# Designing a minibinder for the ribonuclease P protein

Our target was the ribonuclease P protein component from Taylorella.

Target sequence: MLSNEESSFSKRVRLLNPSEFDQVFKKRMIKRGVFLTLHYSKNDFDYPRLGLVIAKKFFKKAVQRNAIKRILREEFRVRKLQLSSNDYVFRAHKALPPMTLTELKRITKTDVLDLFNRIERNDK

Starting binder: QEEEVFSPKEIMEFALENFADEFDLSDEEAEELRRLVEENVADADSFEEKLRIMQRVMERFLRERARR

This is the structural model for those sequences.
């Protein structure tokens, strides 16, 4: 079960269909963090799905974009059994000041954790 | 709760970026896919049709990529 998700880039839990992707943005359920906005909407499955939008206009270096995406995927992965059956899209909404990769990772993780915590409180 | 409104073009760009991430497309592959989508959706009658065409182009792109 878990090996299939790991080997196939977690396709089952990734939001890939463009029409479904559009529906998340139409529902307008959001939480805004420091540089990440979490868009979400209820889906018709019994599991959550993840979408990522880390635009080059905000993060010019591939190493930066990949570091952000890796943290987002990992934080989703460890929570997927506890998350509600929503489609979740993380979108960068602004650039950050120049900083080290270590600092970027720290800010990213803090932002992601805050966003997920705010969603969990609303699910009570 | 903030309200954000994105244009059809922006939504399609977001979907392309998400797809490129999932399949680890190079910048060159992502640009090729963007061009293919733009060509195939040019004459679509509605945004919903553009999204359906986009999905088909993306699926075809993966099949052809796997043969390389």

Every structure and binding effect described here was predicted by a model, and none was measured in an experiment.

## 1. Q1R/N18L

We begin with Q1R/N18L, which was predicted to weaken binding greatly. In the binder's first helix, N18 had hydrogen-bonded to target R14 and the backbone of L15 and L52. Leucine rested against target L16, F21, G51 and V53, but its side chain cannot form hydrogen bonds. Binder position 1 made little contact either way, though the pair left the blame unsettled. The starting design remained our best so far, the incumbent.

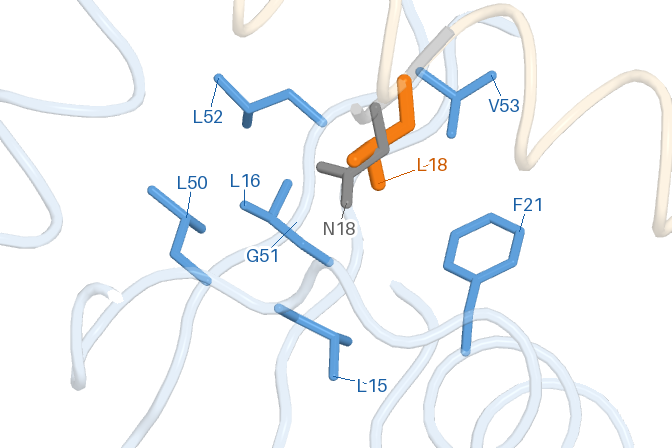
N18L near target L15, F21 and L52, with the old side chain gray, the new one orange and target residues blue. Here and below, any dashes link polar atoms that lie close in one sampled model; a bond that most other predictions lack is treated as absent in the text.

## 2. N18W/D27Q

With N18W/D27Q, predicted binding weakened sharply. The binder could not be placed reliably, so we can only infer why. Tryptophan may have been too bulky for the asparagine's site, and glutamine removed the charge behind binder D27's salt bridge to target K56.

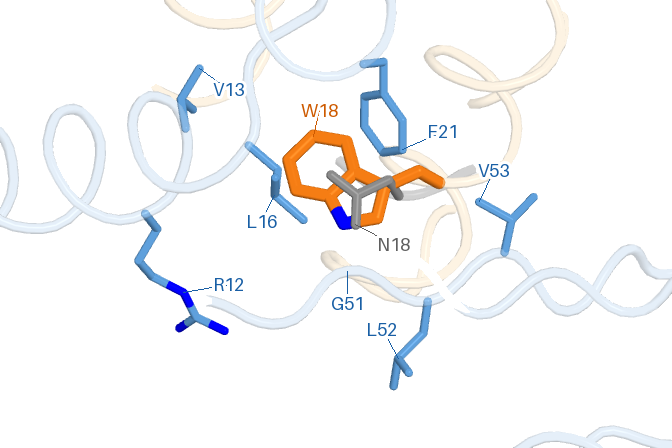
N18W among target L16, F21, L52 and V53.

## 3. E3R

E3R left predicted binding essentially unchanged. In the binder's opening loop, E3 had formed a salt bridge with target R28, which the arginine merely grazed. Even a charge reversal was tolerated, suggesting that this bridge contributed little.

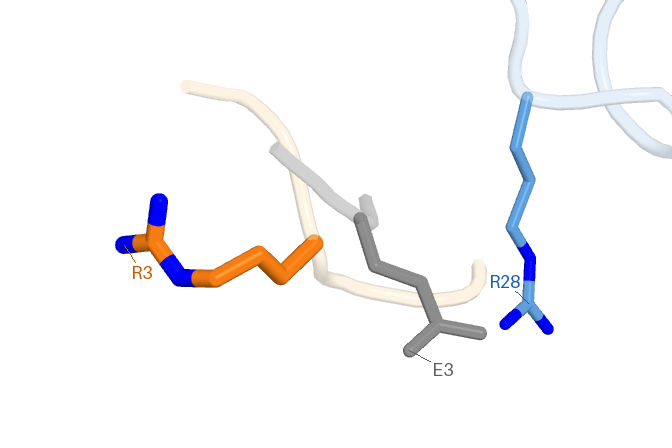
E3R beside target R28.

## 4. A15E

A15E was predicted to weaken binding severely. This first-helix alanine had sat against target F21, and the variant gave no dependable bound structure. A larger, charged side chain plausibly fitted poorly beside that nonpolar ring.

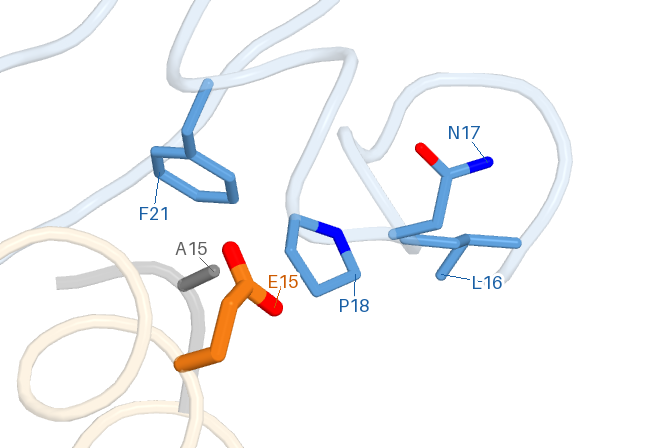
A15E near target P18 and F21.

## 5. E2Q/E4D

Next came E2Q/E4D, with little effect on predicted binding. Binder position 2 exchanged contact with target I30 for a glancing touch on R28. At position 4 of the same loop, the shorter aspartate kept the salt bridges to target R32 and R91.

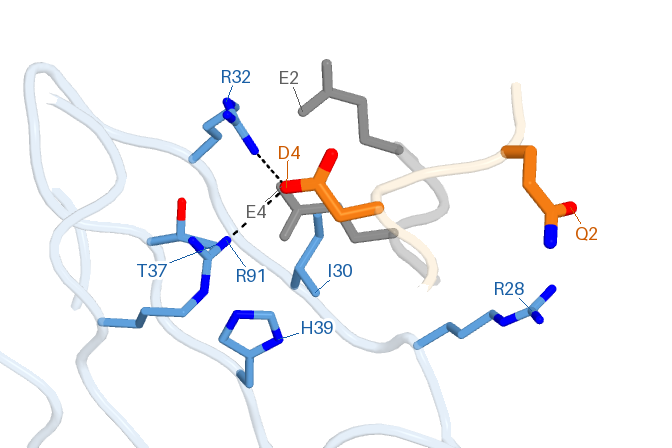
E2Q/E4D with target R28, I30, R32 and R91.

## 6. E4W

Under E4W, predicted binding held about level. The salt bridges to target R32 and R91 disappeared, and tryptophan lay against target I30. Either the nonpolar contact compensated or the bridges were worth little. The starting design was still the incumbent.

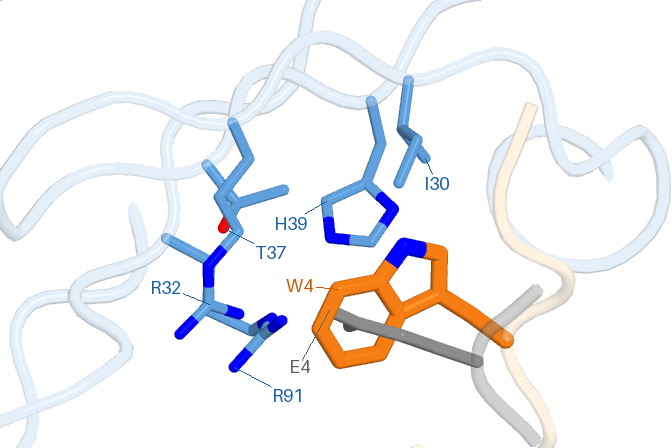
E4W with target I30, R32 and R91.

## 7. E4D/D21M

E4D/D21M was predicted to strengthen binding, and both replacements passed into the new incumbent. Binder D4 kept the loop's salt bridges. In the first helix, D21 had paired with target R14, K69 and R73. Methionine instead nestled against target I54, R65 and K69, while its backbone hydrogen-bonded to K69. Meanwhile, binder N18 lost its bonds to target R14 and L15.

Remember that lysine and arginine have long hydrocarbon stems, so a positive patch can also accommodate a nonpolar partner. That may explain the gain, given the neutral result in trial 5, but D21M was never tested alone.

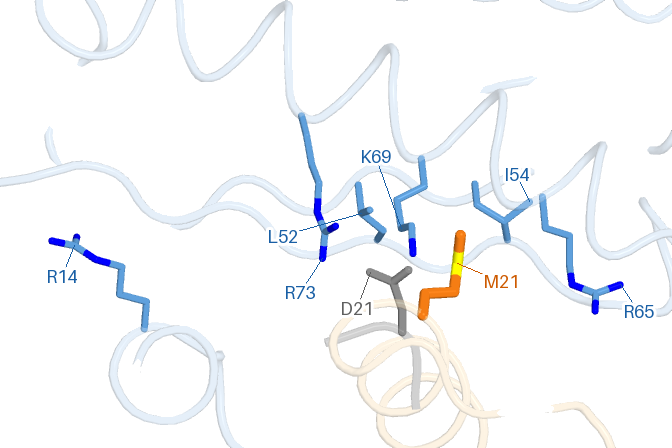
D21M among target R14, I54, R65, K69 and R73.

## 8. F6Y/A15H

A large weakening of binding was predicted for F6Y/A15H. Binder F6, in the opening loop, had contacted target F25, H39 and R91, while binder A15 had lain against target P18. No trustworthy arrangement emerged for the variant. The added hydroxyl, the bulkier histidine or both may have crowded the interface.

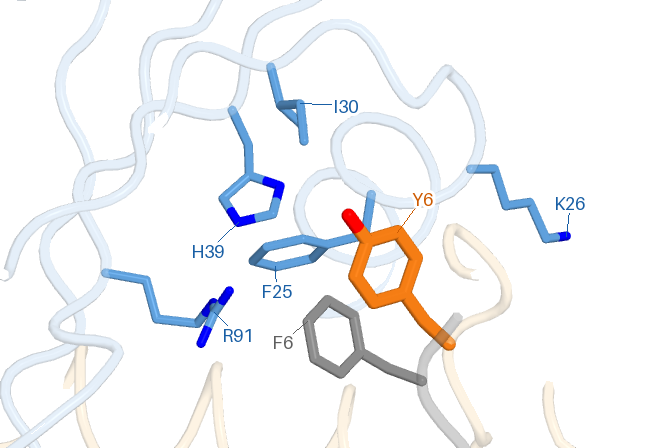
F6Y, with the variant laid onto the earlier design's pose, near target F25, H39 and R91.

## 9. E22Q

E22Q strengthened predicted binding and was carried forward, making E4D/D21M/E22Q the incumbent. In the first helix, glutamate had touched target L15, formed a salt bridge with R73 and bonded through its backbone to K11. Glutamine lay against target R14 and L16 and hydrogen-bonded to R73 and the backbone of L50, while its own backbone bonded to R14 and R73. Binder N18 also recovered its bond to target L15.

Why might so small a change matter? An amide can donate a hydrogen bond to a backbone carbonyl, which a carboxylate cannot, and that probably suited this site.

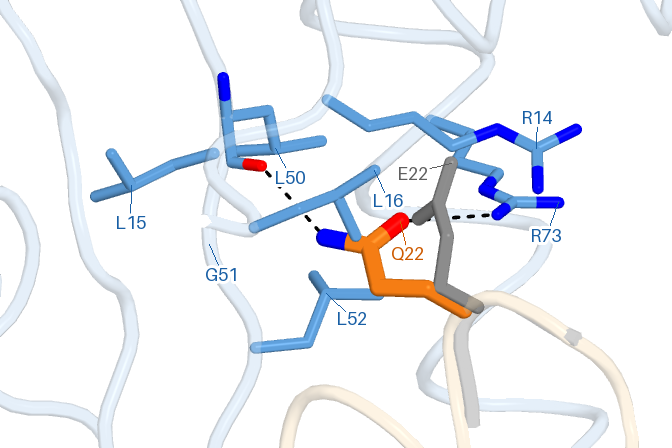
E22Q with target R14, L16, L50 and R73.

## 10. N18I

N18I was predicted to weaken binding drastically. Isoleucine touched target F21 and V53 but gave up the bonds to the backbone of L15 and L52, and binder Q22 lost its hold on target R14 and L16. Here position 18 changed alone. Consistent with the leucine and tryptophan variants, nonpolar contact apparently could not stand in for asparagine's hydrogen bonds.

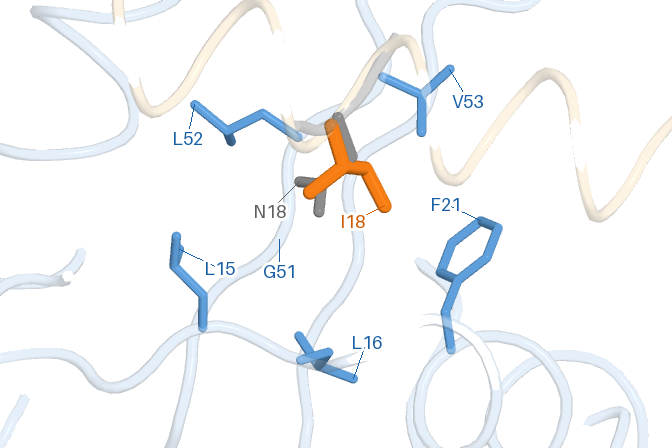
N18I with target L15, F21, L52 and V53.

## 11. E17F/D24Y

For E17F/D24Y, the prediction was much weaker binding. Binder E17, in the first helix, had rested on target V53 and A55. The binder now shifted, putting phenylalanine against target L50, G51, L52, K69 and R73. In the following loop, tyrosine lost D24's salt bridge to target K69 and found no stable partner, and binder M21 also stopped resting on K69. Either replacement could have driven the shift.

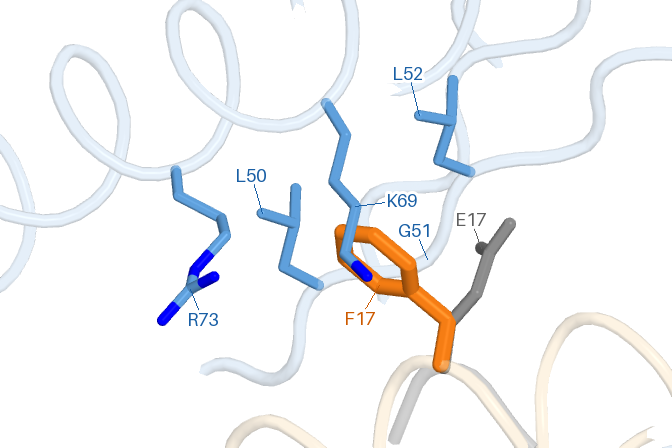
E17F, with the old binder laid onto the new pose, near target L50, L52, K69 and R73.

## 12. D4Q

D4Q made no appreciable difference to predicted binding. Aspartate had touched target R28 and paired with R32, whereas glutamine hydrogen-bonded to target R91. Again, this loop position seemed not to need a charge.

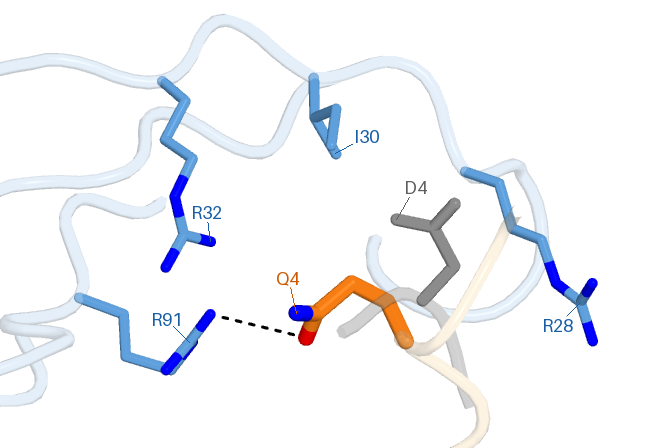
D4Q with target R28, R32 and R91.

## 13. Q22E/M54Y

Binding was predicted to weaken greatly with Q22E/M54Y. The restored glutamate made salt bridges to target R14 and R73 but lost the bond to the backbone of L50. In the third helix, tyrosine touched target P18 as methionine had, while neighboring binder Q55 lost its bond to target N17. Trial 9 suggests that the reversal contributed, but the tyrosine's share is unknown.

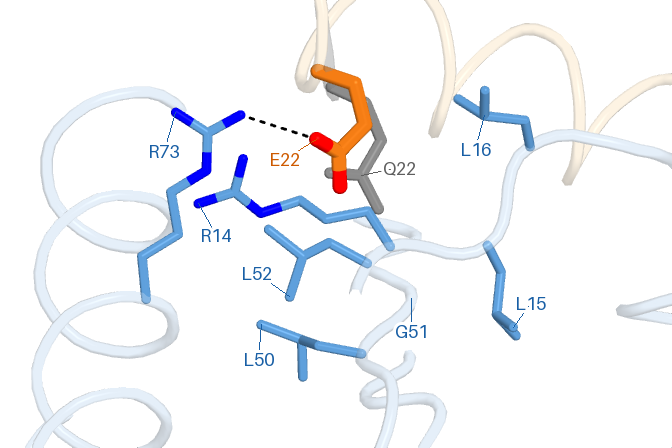
Q22E with target R14, L50 and R73.

## 14. L51F

L51F weakened predicted binding by a wide margin. This third-helix leucine had touched target P18, S19 and D22, and phenylalanine lost D22. Notice how far the changes spread: binder F14 lost target F21, and binder N18 and Q22 lost hydrogen bonds to target L15 and R14, respectively. The larger ring may have unseated the first helix.

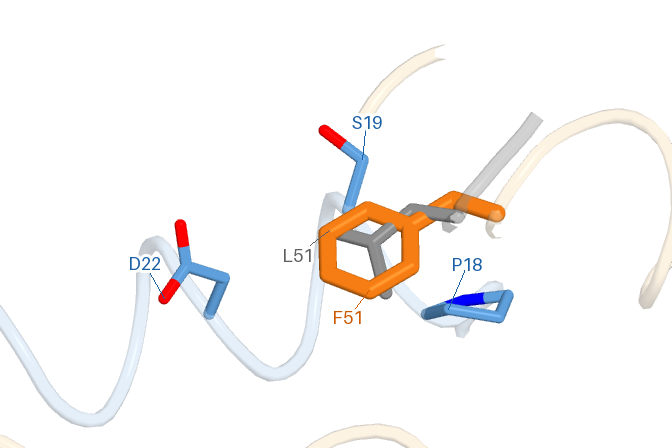
L51F beside target P18, S19 and D22.

## 15. D4F

With D4F, predicted binding stayed much the same. Phenylalanine traded contacts with target R28 and R32 for I30, echoing the tryptophan in trial 6. This loop position appeared to accept very different chemistries.

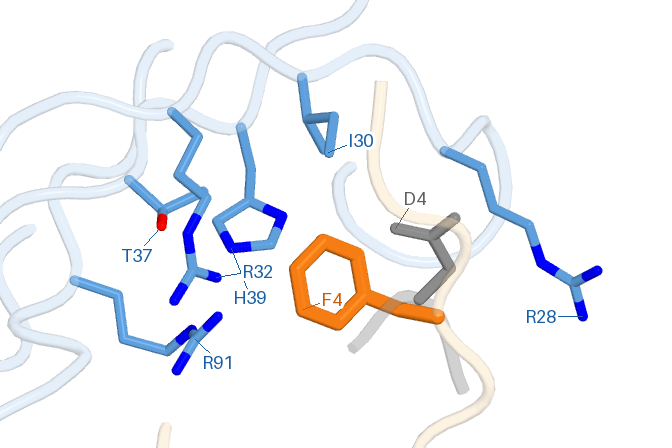
D4F with target R28, I30 and R32.

## 16. F23L

F23L was predicted to leave binding about where it was. At the end of the binder's first helix, leucine preserved phenylalanine's contact with target L16, so an aromatic ring seemed unnecessary. The incumbent kept F23.

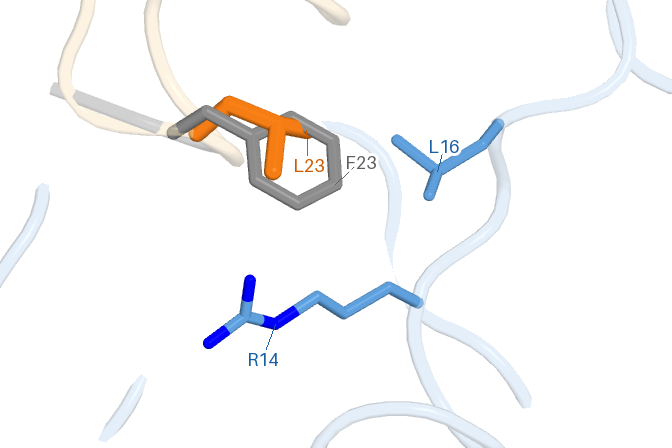
F23L beside target R14 and L16.

## 17. E17Q/Q22R

E17Q/Q22R brought a steep weakening of predicted binding. Binder position 17 kept its contacts with target V53 and A55. Arginine at 22 bonded to the target backbone at V13 rather than L50 and brought its positive charge close to target R73. Repulsion and the lost bond are plausible causes, though the replacements were not separated.

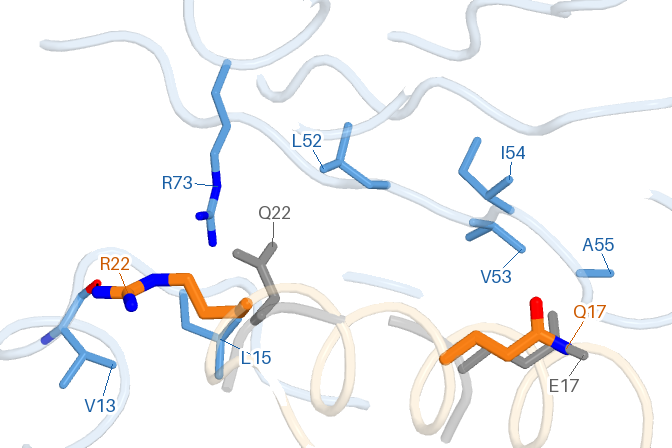
E17Q/Q22R with target V13, V53, A55 and R73.

## 18. F14L/Q22V

F14L/Q22V was predicted to weaken binding heavily. In the first helix, leucine retained F14's target partners, F21, F25, V53 and R91, though it may have filled the space less well. Valine still touched target R14 but lacked glutamine's side-chain bonds to L50 and R73. Either change could have mattered.

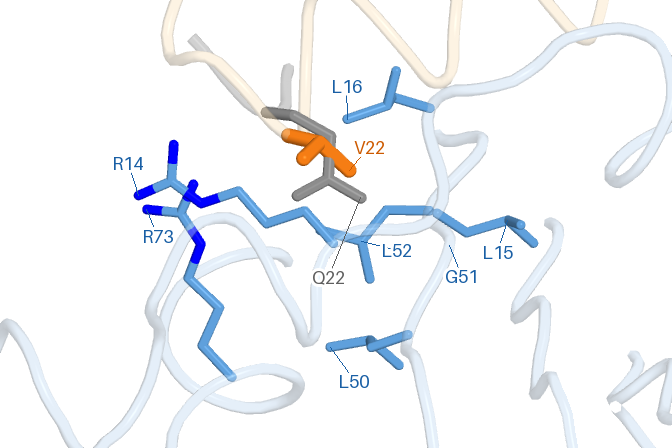
Q22V with target R14, L50 and R73.

## What this target wants from a binder

The best design overall carried E4D/D21M/E22Q and was predicted to bind far more strongly than the start.

Final binder: QEEDVFSPKEIMEFALENFAMQFDLSDEEAEELRRLVEENVADADSFEEKLRIMQRVMERFLRERARR

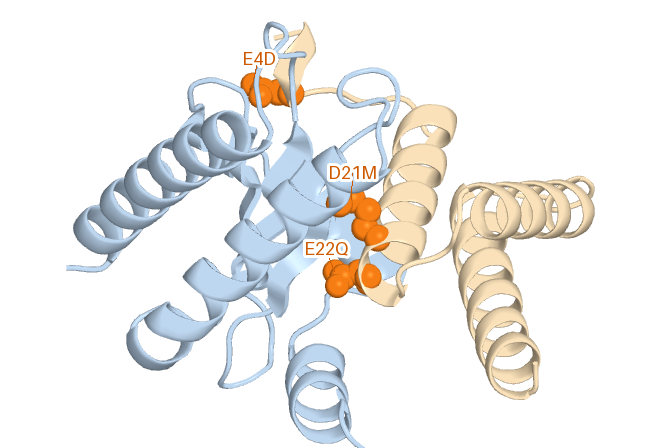
The final complex, with the target pale blue, the binder pale orange and the E4D/D21M/E22Q side chains as orange spheres.

So what should we take away? The predictions favor neutral amides at binder positions 18 and 22, where asparagine reached the target backbone at L15 and L52, and glutamine reached it at L50. They also appear to favor methionine at 21, lying along target I54, R65 and K69. Despite the target's many positive residues, an acid was not always the preferred partner.

Around that center, the favored design kept nonpolar side chains: binder F6, I11 and F14 over the target's F21 and F25 patch, and binder L51, M54 and M58 against target P18. Most were never varied alone. Binder positions 3 and 4 were forgiving, and leucine served about as well as phenylalanine at 23.

The predictions argue against a hydrophobic residue at binder position 18, glutamate at 15 and phenylalanine at 51. With less certainty, since several replacements came in pairs, they favor keeping position 15 small and avoiding a charged or short nonpolar side chain at 22.